# Pairing a nanobody with the edge of a sheet

An exposed strand edge offers backbone hydrogen bonds, but water satisfies those too, so a binder also needs side chains that suit the surrounding surface. Here a nanobody faces that problem on the citrate lyase acyl carrier protein from Bacillota. All structures and binding effects come from a prediction model and are plausible estimates, not measurements.

Target: MKILNTAVAGTLESSDVYVKVEPSDTLEISIESVVYNQFAEEIRASVESVLNELGVESGKISINDKGAIDCVIQARVETAIKRAGGNH

Starting nanobody: QVQLVESGGGLVQSGDSLRLSCTASGRISSLDRLGWYRQAPGKRRELVADIDSNGNTNYADSVKGRFTISRDNTKDTVYLQMNSLKPEDTAVYYCNAFNKDKNTYYWGKGTQVTVSS

Backbone model:
Amino acid sequence: MKILNTAVAGTLESSDVYVKVEPSDTLEISIESVVYNQFAEEIRASVESVLNELGVESGKISINDKGAIDCVIQARVETAIKRAGGNH
Amino acid sequence: QVQLVESGGGLVQSGDSLRLSCTASGRISSLDRLGWYRQAPGKRRELVADIDSNGNTNYADSVKGRFTISRDNTKDTVYLQMNSLKPEDTAVYYCNAFNKDKNTYYWGKGTQVTVSS
């Protein structure tokens, strides 16, 4: 899949994650989290797992995590990418 | 934005050596950590080696003594010297960089390394 448009998913509520995706020639992942010091690598790995599963090779993915569990992070990333894709 | 471009992959035989290069579009001296990950078919992407801005290195146990990571800030390039290659080293090798100030990870598109028996 390709990120062709800017899209968002999720919220800034407690236990949720806000995900923004934007078109880019590079692959960049920016992470902010209330638990950054403890879980940054796990959050990054969860995001990258979804990118790999969906075949996303480029784009800017911005994560603002408010304490979401991994499956919520993955769901919001997938939703944002599908919203940003060429299924229009 | 930082673009990472890998090169040096290929098909080799068990026991051979390869040197991977990763060139950054920006100054690597501004990046806090540079490294190599690999992903074999059906497996998760795993760390191979990384190097921080002070020159401290870290290696996966499976490659210690065989692989060497280095950086050349004047060429904005990070290298992975892979010696005594084994079939289990077969994977796509990805360059990775981390910018602490932006909390941002950058990935290259990968280079295929195939080691036949």
């Amino acid at each position: 899949m390709k990120i062709l448009n800017t899209a968002v998913a999720g919220t800034l509520e407690s236990s949720d994650v806000y995900v923004k995706v934007e078109p880019s020639d590079t692959l960049e992942i920016s992470i902010e989290s209330v638990v950054y010091n403890q879980f940054a690598e796990e959050i990054r790995a969860s995001v990258e797992s979804v990118l790999n599963e969906l075949g996303v090779e480029s784009g800017k993915i911005s994560i603002n995590d408010k304490g979401a569990i991994d499956c919520v992070i993955q769901a919001r990333v997938e939703t944002a990418i599908k919203r940003a894709g060429g299924n229009h | 934005q930082v673009q990472l471009v890998e090169s040096g992959g290929g098909l080799v035989q068990s026991g051979d050596s390869l040197r991977l290069s990763c060139t950054a579009s920006g100054r690597i001296s501004s990046l806090d950590r540079l490294g190599w990950y690999r992903q074999a078919p059906g497996k998760r992407r795993e760390l191979v080696a990384d190097i921080d801005s002070n020159g401290n290195t870290n290696y996966a146990d499976s490659v210690k003594g065989r692989f060497t990571i280095s950086r050349d800030n004047t060429k904005d390039t990070v290298y992975l010297q892979m010696n005594s290659l084994k079939p289990e080293d077969t994977a796509v090798y990805y360059c990775n960089a981390f910018n602490k100030d932006k909390n941002t990870y950058y990935w290259g598109k990968g280079t295929q390394v195939t080691v036949s028996s």

Numbering is sequential along each chain, not an antibody scheme. Changed residues belong to the binder, and their contact partners to the target. Each variant is built on and compared with the current lead, initially the starting nanobody.

## CDR3 along the target strand

Binder T104 hydrogen-bonds to S30, while Y105 pairs with the I29 backbone and packs against I31 and R44. Does the T104I and Y105W variant enhance binding?

Prediction: No, it reduces binding, and no reliable pose emerges. Isoleucine cannot keep threonine's hydrogen bond, but either change could be responsible.

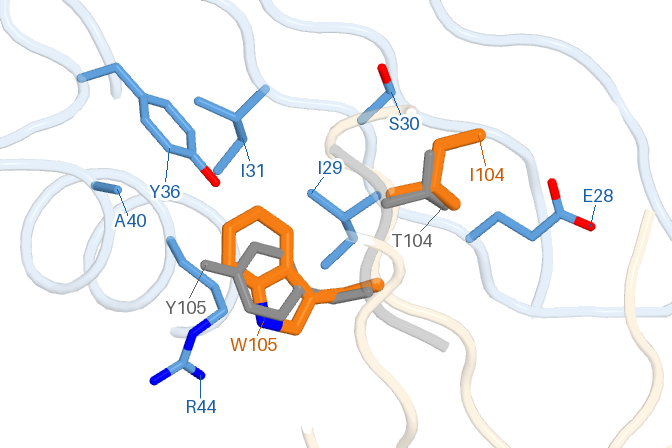
T104I and Y105W near target S30, I31 and R44, with old side chains gray, new ones orange and target residues blue. Each close-up shows one of several predicted models, with close polar atoms joined by dashes; the text follows the consensus of the predictions, so the two can differ.

True or false: Y105H, replacing the ring against I31 and R44, changes binding very little.

Prediction: False; binding deteriorates and placement becomes uncertain. A smaller, more polar ring probably covers this patch poorly.

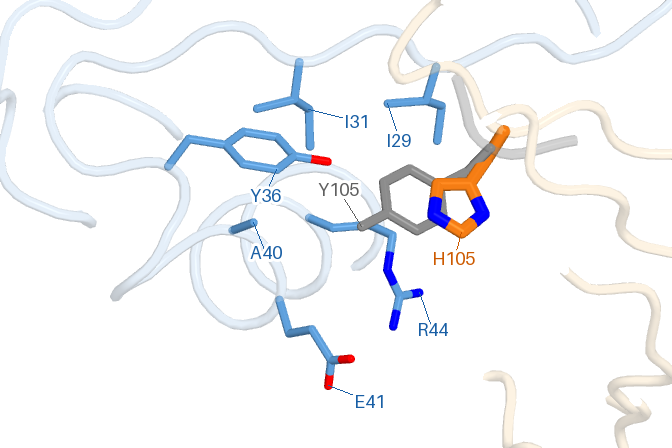
Y105H near target I31 and R44.

Binder N103 pairs with the I31 backbone and hydrogen-bonds to Y36. Does N103Y, with T104Q at the S30 contact, give better affinity?

Prediction: No, poorer affinity, without a dependable pose. Both larger side chains may fit awkwardly.

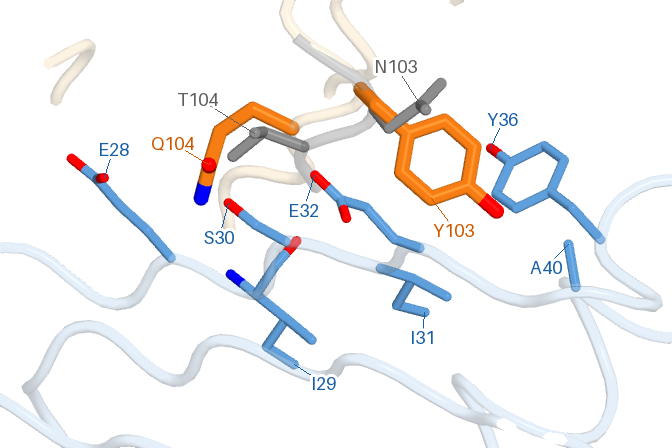
N103Y and T104Q overlaid on the earlier pose, near target S30, I31 and Y36.

Binder Y106 rests on E28, and T104 bonds to S30. How do T104N and Y106Q affect binding strength?

Prediction: It decreases, and the model cannot settle on a complex. Polar amides apparently do not replace this hydroxyl and ring together.

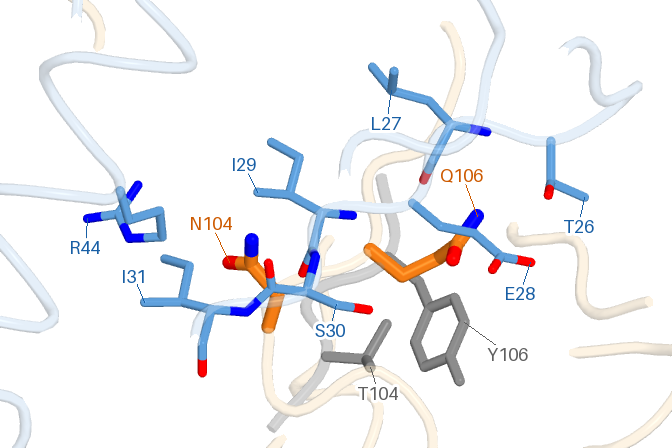
T104N and Y106Q overlaid on the earlier pose, near target E28 and S30.

Does T104S at the S30 contact, with Y105I at the I31 and R44 patch, enhance binding?

Prediction: No, it reduces binding and leaves the pose uncertain. Serine keeps a hydroxyl, so the lost ring is a plausible, unproven cause.

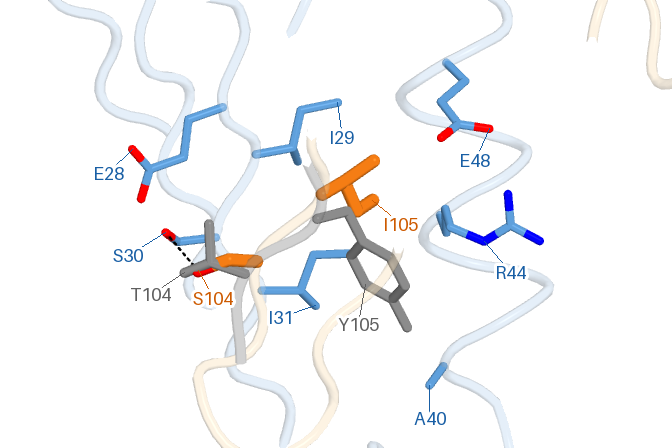
T104S and Y105I near target S30, I31 and R44.

True or false: Y105W and Y106R, replacing the rings against I31, R44 and E28, change binding very little.

Prediction: False; binding improves greatly, making this the current lead. W105 keeps the backbone pairing and packing, while R106 forms a salt bridge with E28. A broader ring and complementary charge probably help, though their shares are unresolved. Binder R44 and R45 gain contacts with target N52 and E57, respectively, while binder Q1 leaves T26 and W107 loses its hydrogen bond to E48.

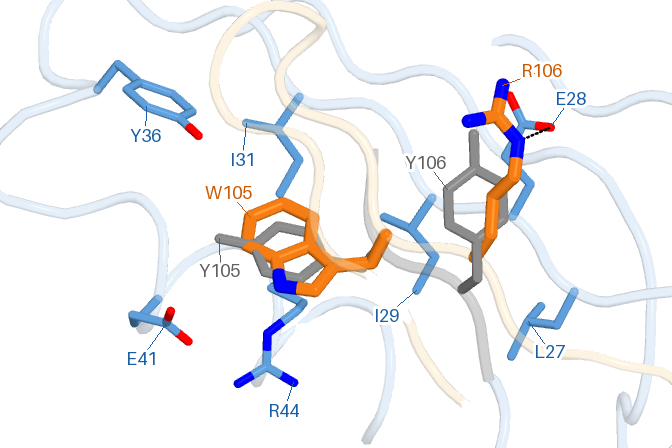
Y105W and Y106R near target E28, I31 and R44.

Binder T104 now touches E28 as well as S30, and R106 bridges to E28. Do T104Y and R106Y give better affinity?

Prediction: No, far poorer affinity, with no trustworthy pose. Removing the charge pair and crowding position 104 could both contribute.

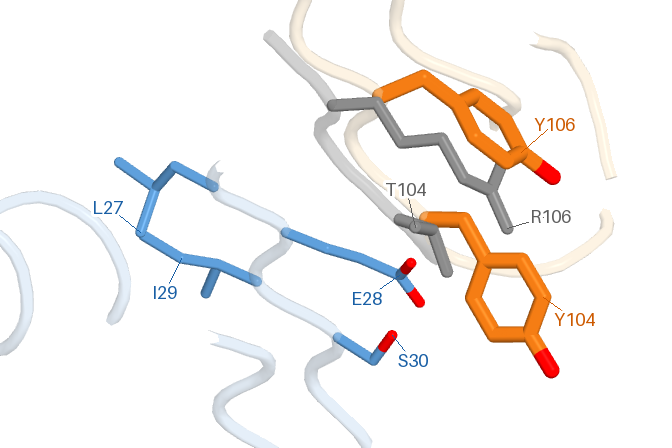
T104Y and R106Y overlaid on the earlier pose, near target E28 and S30.

## Around target I31

Binder N103 hydrogen-bonds to Y36 and the I31 backbone. What does N103V do to binding strength?

Prediction: It increases, and this variant becomes the current lead. Valine keeps the backbone pairing and packs against I31, giving up the Y36 contacts. Nonpolar packing may outweigh the asparagine's hydrogen bonds.

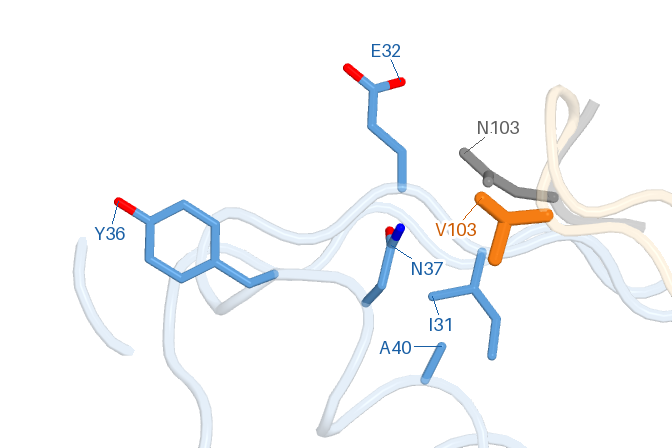
N103V near target I31 and Y36.

Binder W105 now covers I31, A40, E41 and R44, while R106 pairs with E28. Does the W105L and R106A variant enhance binding?

Prediction: No, it sharply reduces binding, and placement is unreliable. Both the broad ring and the positive charge are gone, so either loss may matter.

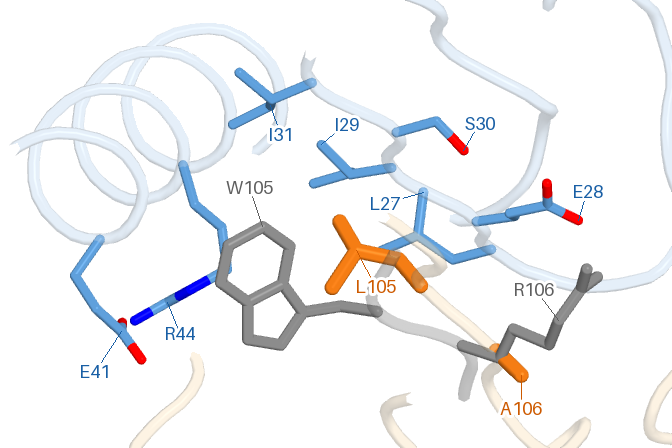
W105L and R106A overlaid on the earlier pose, near target E28, I31 and R44.

True or false: W105Y, restoring tyrosine against I31, A40, E41 and R44, changes binding very little.

Prediction: False; binding deteriorates greatly, with no settled pose. This single change isolates tryptophan's importance, which probably comes from its larger surface between strand and helix.

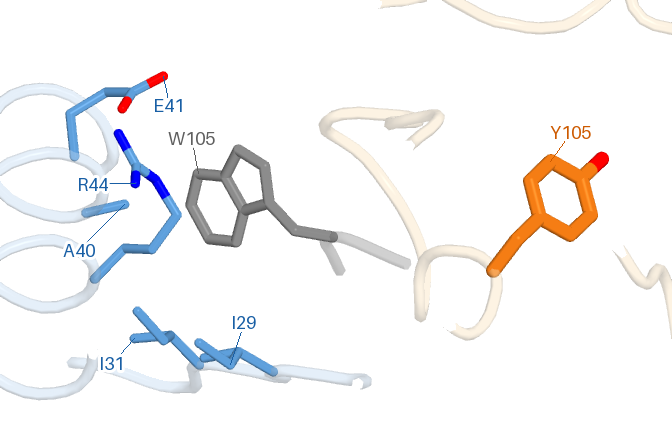
W105Y overlaid on the earlier pose, near target I31, A40 and R44.

Do T104W, at the E28 and S30 contact, and W105M, at the patch around I31, give better affinity?

Prediction: No, much poorer affinity, and no convincing complex. Neighboring strand side chains point opposite ways, so tryptophan at 104 is unlikely to replace it at 105.

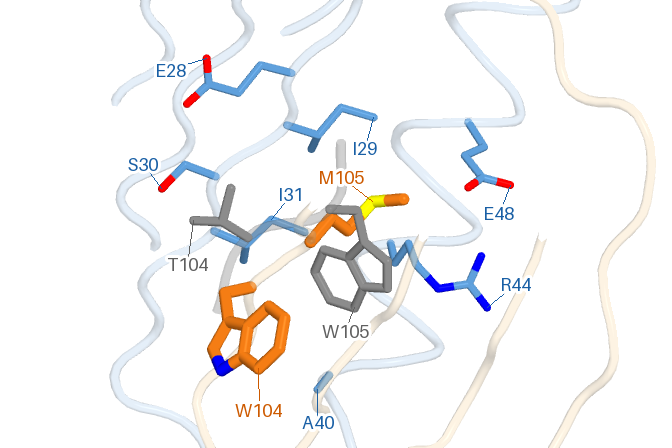
T104W and W105M near target S30, I31 and R44.

## Target Y36 and its surroundings

Binder F98 has no steady contact, and V103 pairs with and packs against I31. How do F98Y and V103K affect binding strength?

Prediction: It increases, and both changes enter the current lead. Y98 hydrogen-bonds to Y36. K103 retains the backbone pairing, lies against Y36 and forms a salt bridge with E32. Binder R45 also gains a backbone hydrogen bond to N52. Either change could supply the gain.

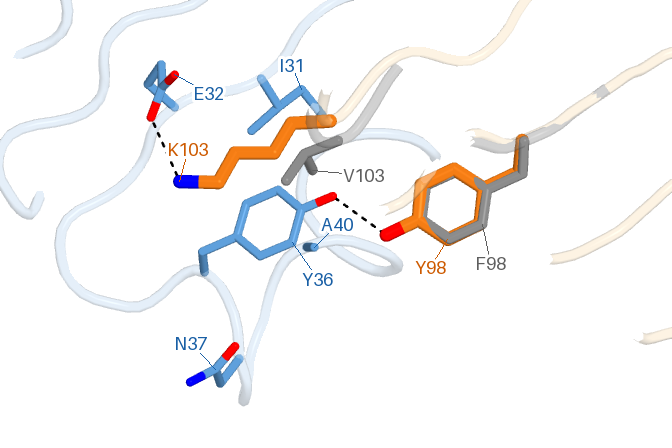
F98Y and V103K near target I31, E32 and Y36.

Binder Y98 bonds to Y36, and R106 bridges to E28. Does the Y98L and R106P variant enhance binding?

Prediction: No, it reduces binding severely, leaving no credible pose. Neither polar interaction can survive, and proline may also distort the strand.

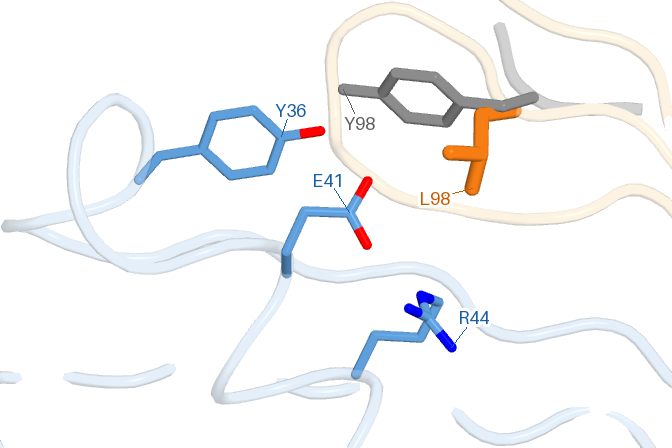
Y98L overlaid on the earlier pose, near target Y36, E41 and R44.

True or false: W105H, replacing the ring on I31, A40 and R44, changes binding very little.

Prediction: False; binding deteriorates greatly and the pose is uncertain. Histidine again seems too small or polar here.

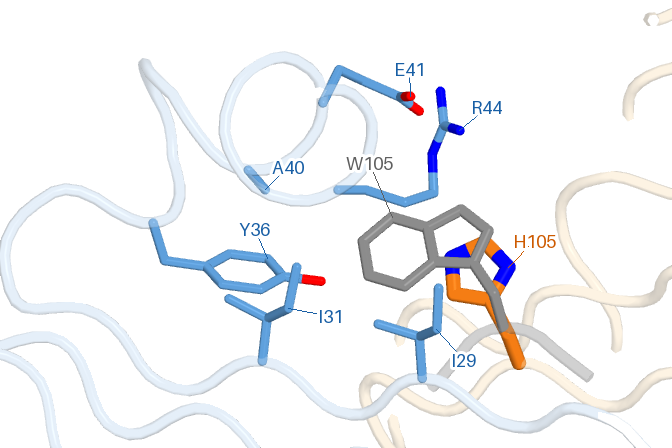
W105H overlaid on the earlier pose, near target I31, A40 and R44.

Binder K100 only grazes Y36, while W105 covers I31, A40 and R44. Do K100I and W105F give better affinity?

Prediction: No, far poorer affinity. I100 makes no steady contact. F105 keeps the backbone pairing and touches I31 and R44 but misses A40, and binder K103 loses its packing against E32. Reduced ring coverage is a likely contributor, though K100I is not tested alone.

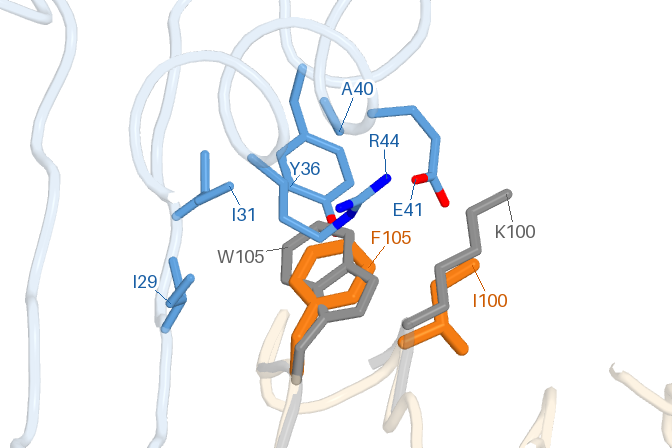
K100I and W105F near target I31, Y36, A40 and R44.

Binder Y98 hydrogen-bonds to Y36. What does Y98S do to binding strength?

Prediction: It decreases greatly. Serine makes no steady contact, binder W105 loses A40, and binder R45 loses its bond to N52. The hydroxyl probably needs tyrosine's reach, and the ring may support neighboring contacts.

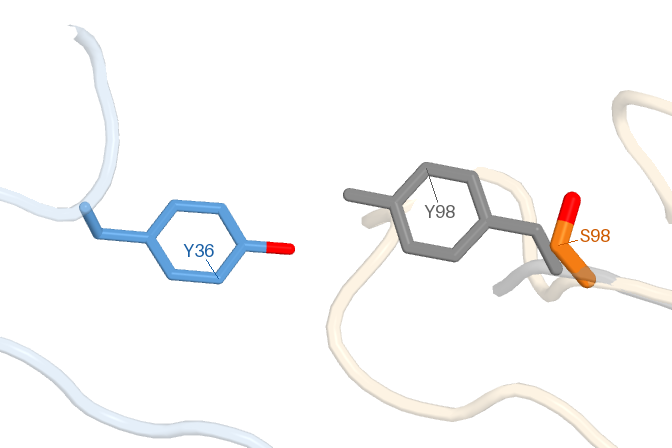
Y98S near target Y36.

Does T104V, at the E28 and S30 contact, with W105K, against I31, A40 and R44, enhance binding?

Prediction: No, it reduces binding greatly, with no dependable placement. Valine lacks the hydroxyl, while lysine removes the ring and may be repelled by target R44.

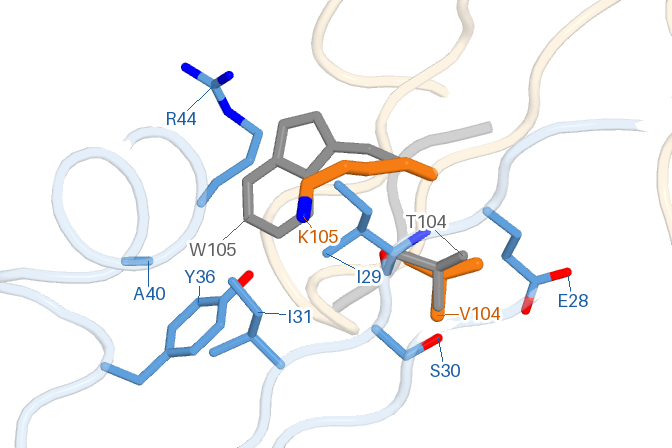
T104V and W105K overlaid on the earlier pose, near target S30, I31 and R44.

True or false: Y98F and T104R, replacing the partners of Y36 and S30, change binding very little.

Prediction: False; binding deteriorates sharply, and no reliable complex emerges. Two hydrogen-bonding hydroxyls disappear together, so neither can be singled out.

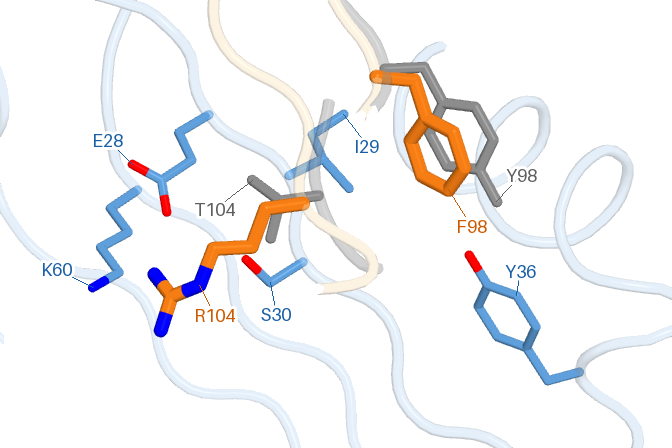
Y98F and T104R overlaid on the earlier pose, near target S30 and Y36.

Binder K103 pairs with the I31 backbone, touches Y36 and bridges to E32. Does K103D give better affinity?

Prediction: No, much poorer affinity, without a settled pose. Aspartate probably turns attraction to E32 into repulsion.

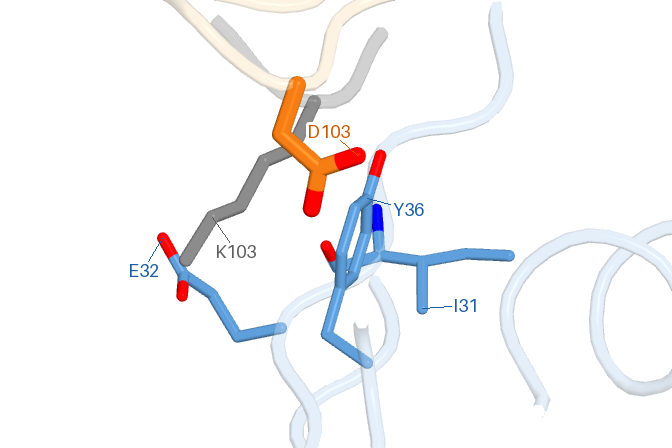
K103D overlaid on the earlier pose, near target I31, E32 and Y36.

## What the target asks of a binder

The best design carries F98Y, N103K, Y105W and Y106R. It has a confidently modelled interface and is predicted to bind far better than the start.

Final nanobody: QVQLVESGGGLVQSGDSLRLSCTASGRISSLDRLGWYRQAPGKRRELVADIDSNGNTNYADSVKGRFTISRDNTKDTVYLQMNSLKPEDTAVYYCNAYNKDKKTWRWGKGTQVTVSS

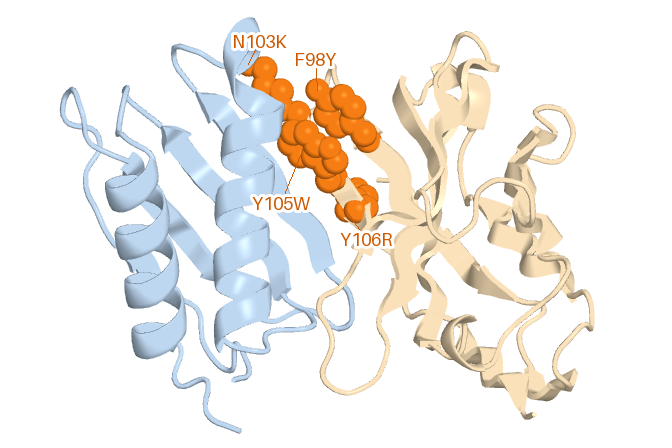
The final complex, with the target pale blue, the binder pale orange and side chains that differ from the start as orange spheres.

The predictions favor a binder strand whose positions 103, 105 and 107 pair with the backbones of target I31, I29 and L27. Tryptophan is preferred at 105, covering I31, A40 and R44. Lysine at 103 and arginine at 106 complement target E32 and E28, while tyrosine at 98 reaches Y36. Threonine at 104 bonds to S30 and is worth keeping, although it is never changed alone. Binder framework residues R44, R45, W107 and K109 extend the contact surface.

The predictions disfavor smaller side chains at 105, a short one at 98, negative charge at 103 and combinations that remove the charge at 106.